Researcher: The target is the 10 kDa chaperonin from Gemella, and the site is mostly loops, with acidic side chains lying close to greasy ones. How does a helical minibinder cover the greasy parts without stranding those charges?

Target: MIKPLFDNVLLKKVEEEKATTSGIVLASKEETSNIAIVVALGDSCLLSKDNDGELSEGSKVVFSDNYKKVNFKNEEYYLVNEEEVLAVIED

Starting binder, 66 residues: SPVMAELERRLKAFAEENKGGKTKSEEFVLLKAFQRQNKGLVQAAVREDSALYKQLIGEAKQILRQ

Co-folded model of the target and the binder:
Amino acid sequence: MIKPLFDNVLLKKVEEEKATTSGIVLASKEETSNIAIVVALGDSCLLSKDNDGELSEGSKVVFSDNYKKVNFKNEEYYLVNEEEVLAVIED
Amino acid sequence: SPVMAELERRLKAFAEENKGGKTKSEEFVLLKAFQRQNKGLVQAAVREDSALYKQLIGEAKQILRQ
């Protein structure tokens, strides 16, 4: 498991619906979307609910293009500073 | 520990210099500035005792909000 250090946040992109017709996969909009689920937060994150913030594990967020992509155990993750988390998506 | 004592000292001094009536946005800006100005100390403190670090941040926020 990846543990983000300091004020970094570990994200995993949301897998949105993929249109599939007769086994053909269309290019999905998640390739152009910066929407992710928070997997973990670093211990100095001011935006964490542990610090009276808005973010917790499971939060759905919009993030900026300023990230580090990390592939780990065949999973794709995005590591960002908390300041690159731009919005919380609420249902 | 010397790390946590120094963090507490600097953080409380910073919060007292900026105390009073801060919004959550202003708190975030101020505390990010503190973290960046004291990066090494913050990193050491978080590594040593992240629970106490978070407690001290909470106390600083109360001072800022007064």
């Amino acid at each position: 498991m990846i543990k983000p250090l300091f004020d970094n946040v570990l994200l995993k992109k949301v897998e949105e619906e993929k249109a599939t017709t007769s086994g053909i996969v269309l290019a999905s909009k998640e390739e152009t979307s910066n929407i992710a689920i928070v997997v973990a937060l670093g211990d100095s994150c001011l935006l964490s609910k542990d610090n009276d913030g808005e973010l917790s594990e499971g939060s759905k967020v919009v993030f900026s293009d300023n990230y580090k992509k990390v592939n780990f155990k065949n999973e794709e993750y995005y590591l960002v500073n908390e300041e690159e988390v731009l919005a919380v998506i609420e249902d | 520990s010397p790390v946590m004592a120094e963090l507490e000292r600097r953080l409380k001094a910073f919060a007292e210099e900026n105390k009073g009536g801060k919004t959550k946005s202003e708190e975030f800006v101020l505390l990010k500035a503190f973290q960046r100005q004291n990066k090494g100390l913050v990193q050491a403190a978080v590594r040593e005792d992240s629970a106490l670090y978070k407690q001290l941040i909470g106390e600083a926020k109360q001072i800022l909000r007064q």

Modeller: Every structure and outcome here is a computed prediction, with no assay behind it. The binder starts with its second and third helices against the site. Its Phe28, Leu31 and Ile57 gather around target Leu46, while its Lys32 pairs with target Asp7 and Glu82. Each mutant is made from the best design so far, the incumbent, and compared with it.

Researcher: Does p.Arg36Lys/p.Ser50Ala undermine what the starting binder already does well?

Modeller: No, it is predicted to build on it, and becomes the incumbent. Binder Lys36 keeps arginine's salt bridge to target Glu83, and binder Ala50 rests against target Asp43 as serine did. Alanine generally favors a helix, which may help, but the contacts single out neither swap.

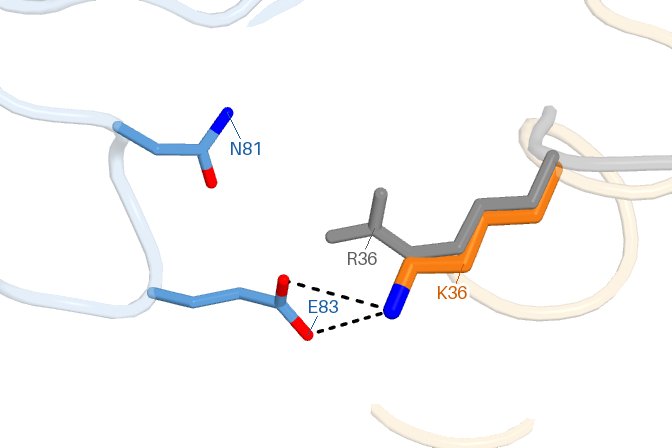
The p.Arg36Lys swap near target Asn81 and Glu83, with the old side chain gray, the new one orange and target residues blue. Each close-up shows one of several predicted models, with close polar atoms joined by dashes; the description keeps to bonds found in a majority of the models.

Researcher: Does p.Lys32Trp, in the second helix, show enhanced affinity over the incumbent?

Modeller: No, predicted affinity is greatly diminished. Tryptophan lies against target Glu82 and Glu83 but gives up lysine's salt bridges and its contact with target Leu46. Binder Lys36 turns from target Glu83 to Asp7. A neutral ring apparently leaves this acidic cluster short of positive charge.

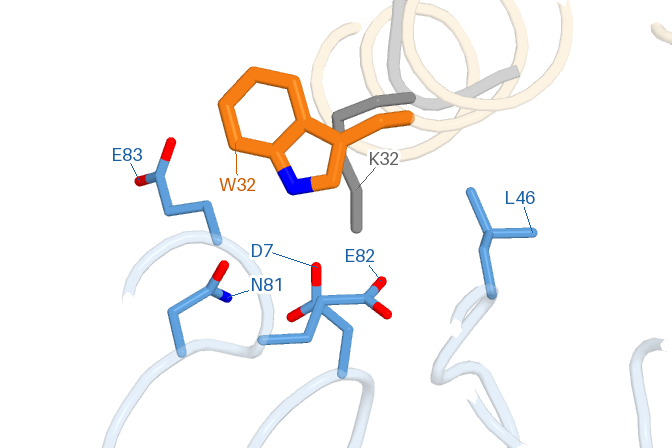
The p.Lys32Trp swap among target Asp7, Leu46, Asn81, Glu82 and Glu83.

Researcher: Does p.Val42Thr hold on to the target more tightly?

Modeller: Seemingly not; its modelled grip stays similar, so the incumbent stands. Binder Val42 only grazes target Ser44, and the similarly sized threonine makes no lasting contact. Binder Val46 also leaves target Asp43, at no evident cost.

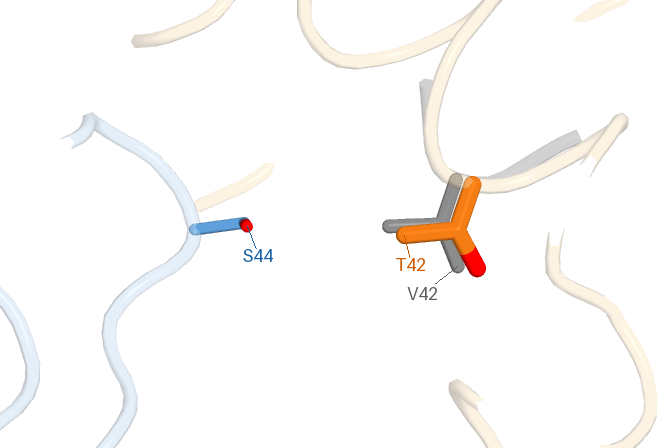
The p.Val42Thr swap near target Ser44.

Researcher: Does p.Ala50Gln/p.Lys61Ser, in the third helix, undermine the incumbent's strengths?

Modeller: Yes, the prediction is that it does. Binder Gln50 adds a hydrogen bond to the backbone of target Asp43, but binder Ser61 seems too short to keep lysine's bond to the backbone of target Asn51. Binder Leu31, Tyr53 and Lys54 also lose their packing against target Leu46, Ser44 and Asp43, respectively. Either swap could be responsible.

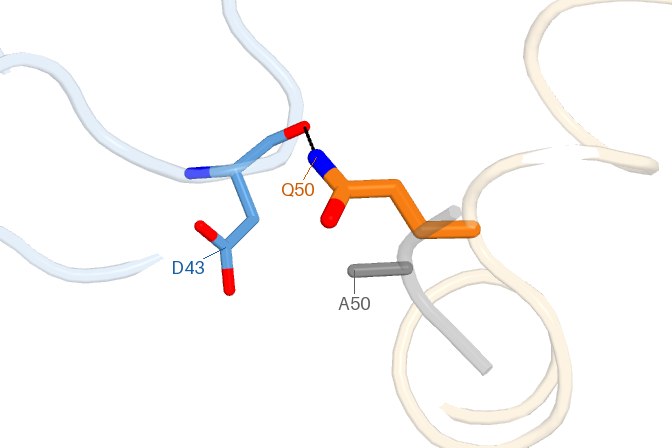
The p.Ala50Gln swap beside target Asp43.

Researcher: Is affinity enhanced in p.Phe28Ala/p.Tyr53Ser?

Modeller: No, it is predicted to fall sharply, and the binder cannot be placed on the target with confidence. In the incumbent, Phe28 covers target Leu46, Leu47 and Glu83, and Tyr53 leans on target Ser44. Removing both rings probably costs too much buried surface, though their shares are unknown.

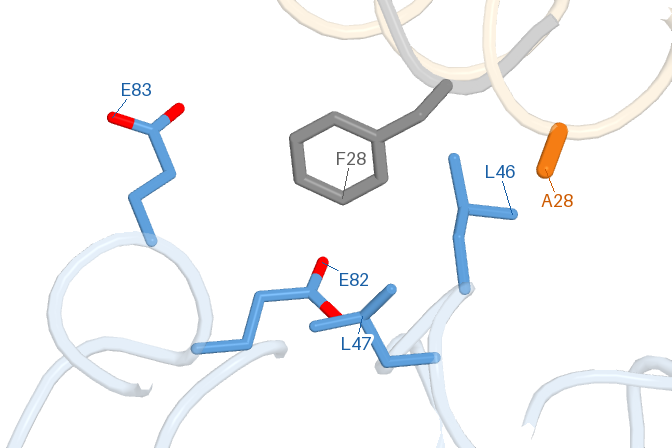
The p.Phe28Ala swap near target Leu46, Leu47, Glu82 and Glu83.

Researcher: Does p.Gln43Glu/p.Leu56Phe hold on more tightly?

Modeller: Seemingly yes, by prediction, and it takes over as incumbent. Binder Glu43 sits against target Phe6 just as glutamine did, and neither leucine nor phenylalanine at binder position 56 keeps in touch with the target. Binder Val46 loses contact with target Asp43. None of that explains the gain; Phe56 might firm up the binder's own fold, but that is conjecture.

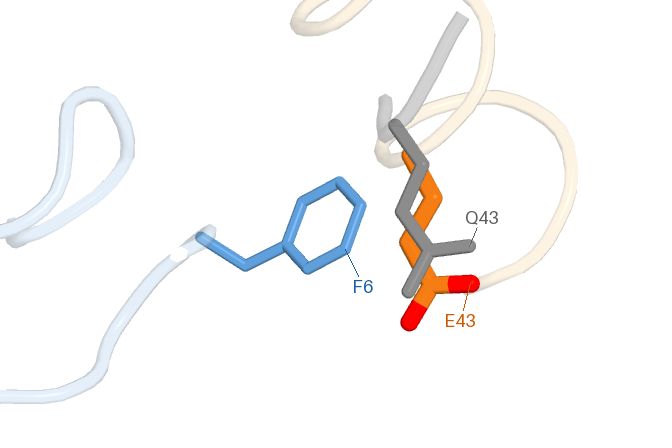
The p.Gln43Glu swap beside target Phe6.

Researcher: Does p.Lys61Gln undermine what this incumbent does well?

Modeller: No, it is predicted to build on it, and is carried forward. Binder Gln61 preserves the hydrogen bond to the backbone of target Asn51. Meanwhile, binder Ile57 settles against Asn51 and binder Lys24 gains a bond to the backbone of target Asp52. A backbone bond needs no charge, and the neutral amide may let this loop sit more snugly.

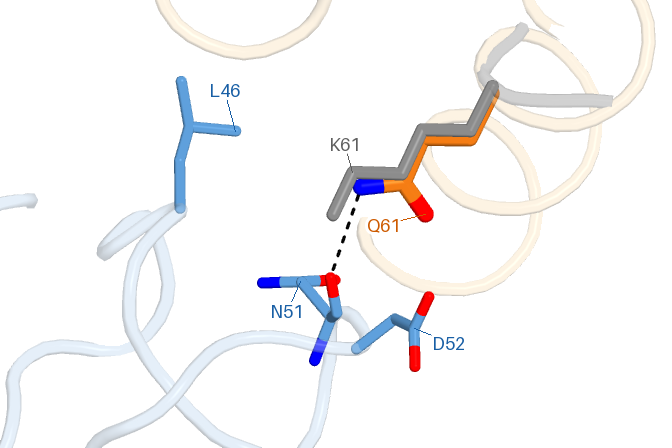
The p.Lys61Gln swap near target Leu46, Asn51 and Asp52.

Researcher: Does p.Arg47Val show enhanced affinity?

Modeller: No, computed affinity is comparable, and the swap is not kept. At the end of the second helix, binder Arg47 merely brushes target Phe6, whereas valine nestles against it. That is a reasonable hydrophobic match, but perhaps too peripheral to matter.

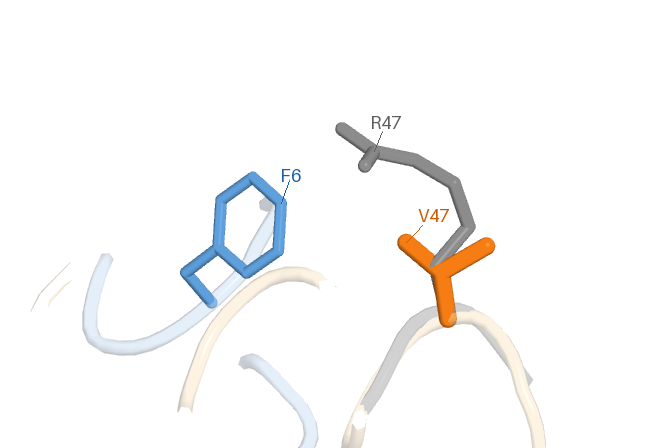
The p.Arg47Val swap beside target Phe6.

Researcher: Does p.Lys36Arg/p.Gln61Lys, which restores two starting residues, grip more tightly?

Modeller: Seemingly not; its predicted grip loosens. Binder Arg36 still pairs with target Glu83, and binder Lys61 still reaches the backbone of target Asn51. However, binder Lys24 loses its backbone bond to target Asp52, and binder Lys32 its packing against target Glu82. This agrees with glutamine's earlier advantage at 61, leaving arginine's part uncertain.

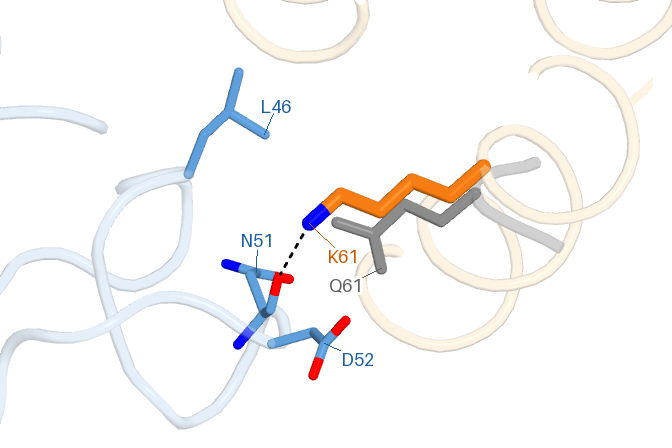
The p.Gln61Lys swap near target Leu46, Asn51 and Asp52.

Researcher: Does p.Lys32His undermine the incumbent?

Modeller: Yes, severely, according to the prediction. Histidine hydrogen-bonds to target Glu83 but no longer engages target Asp7, Glu82 or Leu46. Binder Lys36 again abandons Glu83 for Asp7, and binder Phe28 picks up target Glu82, while binder Val46 slips off target Phe6. Being shorter and mostly neutral, histidine probably lacks both the reach and the charge of lysine.

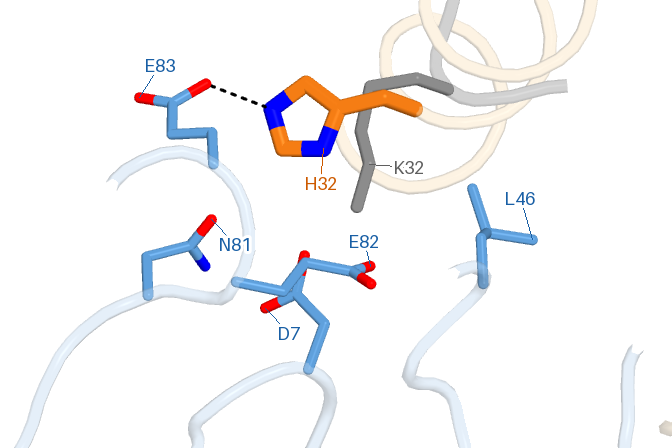
The p.Lys32His swap among target Asp7, Leu46, Asn81, Glu82 and Glu83.

Researcher: Does p.Lys32Thr/p.Gln35Glu have enhanced affinity?

Modeller: No, expected affinity is far lower, with no reliable binding arrangement. Threonine cannot form the salt bridges of binder Lys32. Binder Gln35 lies against target Leu46 and hydrogen-bonds to the backbone of target Ser44, and glutamate would lack its donor group while adding negative charge to an acidic site. Both are plausible causes.

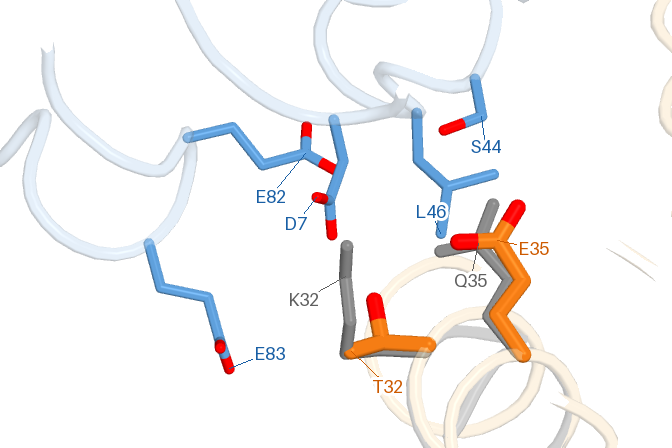
The p.Lys32Thr/p.Gln35Glu mutant laid onto the earlier design's pose, with target Asp7, Ser44, Leu46, Glu82 and Glu83.

Researcher: Does p.Leu31Glu/p.Glu43Ile hold the target more tightly?

Modeller: Seemingly not; its modelled grip loosens greatly. Binder Glu31 still meets target Leu46, and binder Ile43 still meets target Phe6. Binder Phe28 gains target Glu83, and binder Val46 loses Phe6. With contacts so similar, I suspect the cost of burying a carboxylate against leucine, although the isoleucine cannot be cleared.

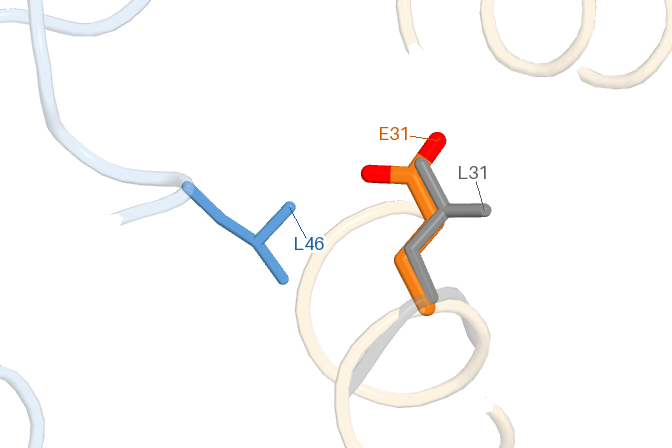
The p.Leu31Glu swap beside target Leu46.

Researcher: Does p.Lys24Arg undermine anything?

Modeller: No, it is predicted to keep pace, without displacing the incumbent. Binder Lys24 makes a salt bridge and a backbone hydrogen bond with target Asp52, whereas arginine pairs with target Glu54. Binder Phe28 adds contact with target Glu83, and binder Lys54 a backbone hydrogen bond with target Asn51. One acidic partner seems about as useful as the other.

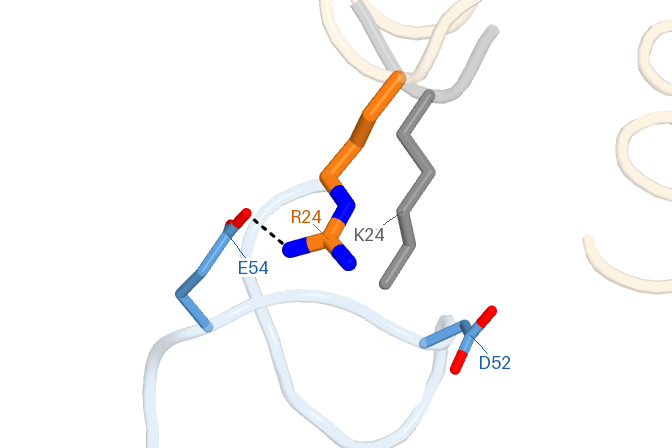
The p.Lys24Arg swap near target Asp52 and Glu54.

Researcher: Does p.Phe28Tyr/p.Lys32Tyr show enhanced affinity?

Modeller: No, predicted affinity is diminished. Binder Tyr28 still covers target Leu46 and Leu47. Binder Tyr32 retains lysine's packing and hydrogen-bonds to target Asn81 and Glu83, but the salt bridges go, and binder Lys36 again shifts from Glu83 to target Asp7. Hydrogen bonds may be an incomplete substitute for charge here.

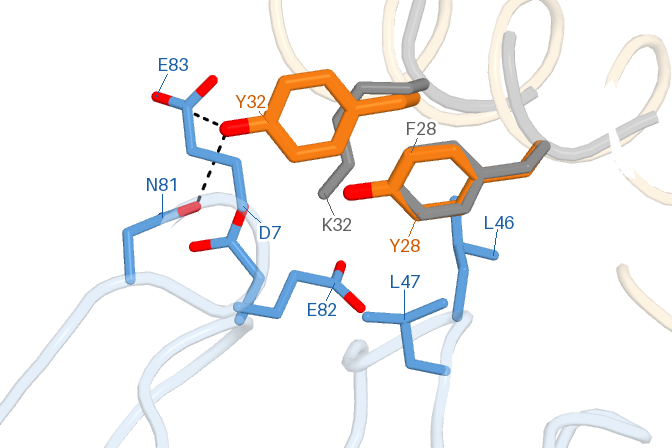
The p.Phe28Tyr/p.Lys32Tyr swaps among target Asp7, Leu46, Leu47, Asn81, Glu82 and Glu83.

Researcher: Does p.Phe28Tyr/p.Ala50Ser hold on more tightly?

Modeller: Seemingly not; its computed grip stays similar, and neither swap is kept. Binder Tyr28 covers the same leucines, and binder Ser50 adds a hydrogen bond to target Asp43. Unless the effects cancel, both are tolerated, which points to Tyr32 as the previous mutant's weakness.

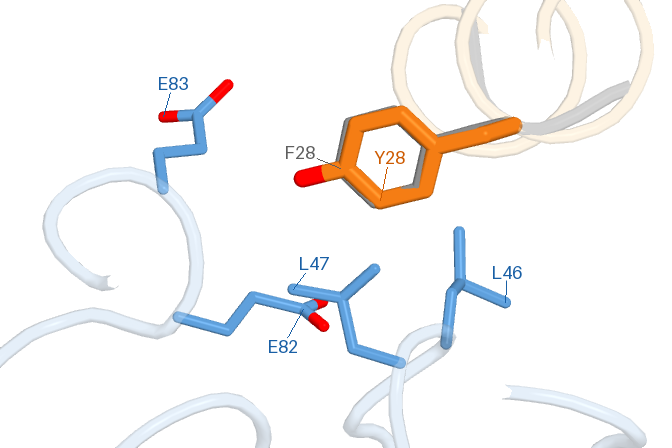
The p.Phe28Tyr swap near target Leu46, Leu47, Glu82 and Glu83.

Researcher: Does p.Phe28Ala/p.Lys32Arg undermine what the incumbent does well?

Modeller: Yes, it is predicted to. Binder Arg32 keeps the salt bridges to target Asp7 and Glu82, extends them to Glu83 and hydrogen-bonds to target Asn81. Binder Ala28, however, hardly reaches target Leu46 and loses Leu47. The likely reading is that extra polar contacts cannot repay the missing ring, though arginine is never tried alone.

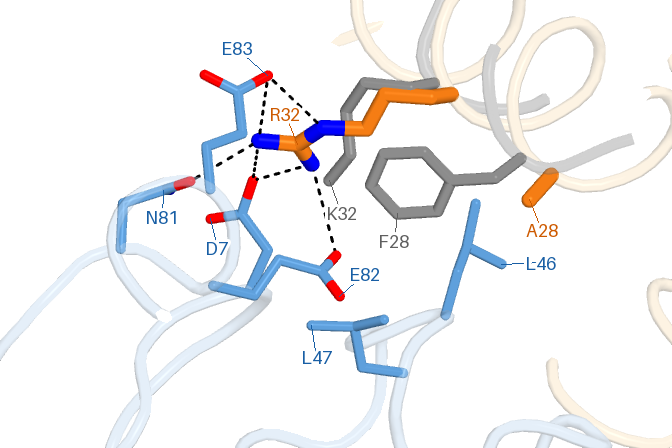
The p.Phe28Ala/p.Lys32Arg swaps among target Asp7, Leu46, Leu47, Asn81, Glu82 and Glu83.

Researcher: Which design is best overall?

Modeller: The one carrying p.Arg36Lys/p.Gln43Glu/p.Ser50Ala/p.Leu56Phe/p.Lys61Gln. It is predicted to bind far better than the start, with a confidently modelled interface.

Final binder: SPVMAELERRLKAFAEENKGGKTKSEEFVLLKAFQKQNKGLVEAAVREDAALYKQFIGEAQQILRQ

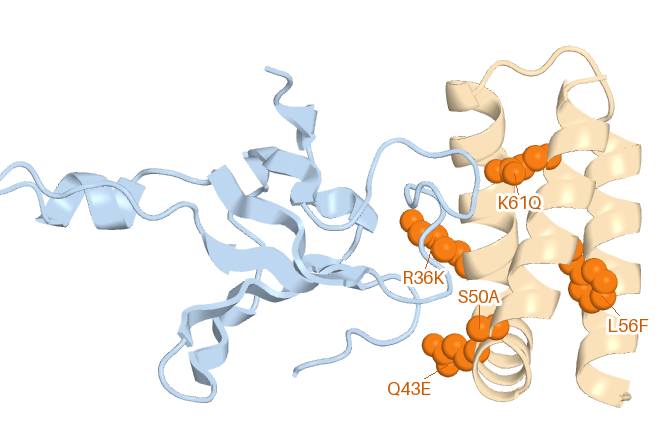
The whole final complex, with the target pale blue, the binder pale orange and side chains that differ from the start as orange spheres.

Researcher: So what does this target want from a binder?

Modeller: The predictions favor hydrophobic cover for target Leu46, flanked by positive charge. That means an aromatic ring at binder position 28, also covering target Leu47, supported by binder Leu31 and Ile57. Binder position 32 wants a long, positive side chain, with lysine best supported, to engage target Asp7 and Glu82 while binder Lys36 attends to target Glu83.

Along the loops, they favor binder Gln35 and Gln61 for bonds to the backbone of target Ser44 and Asn51, with binder Tyr53 also against Ser44. Binder Lys54 meets target Asp43 and Asp50, and binder Lys24 and Arg65 meet target Asp52. The binder tolerates arginine at 24, threonine at 42, valine at 47 and, apparently, serine at 50.

They argue most clearly against neutral residues at binder position 32. Shrinking the ring at 28, placing acids at 31 or 35 and shortening the side chain at 61 also look unfavorable, though each is seen only alongside another swap.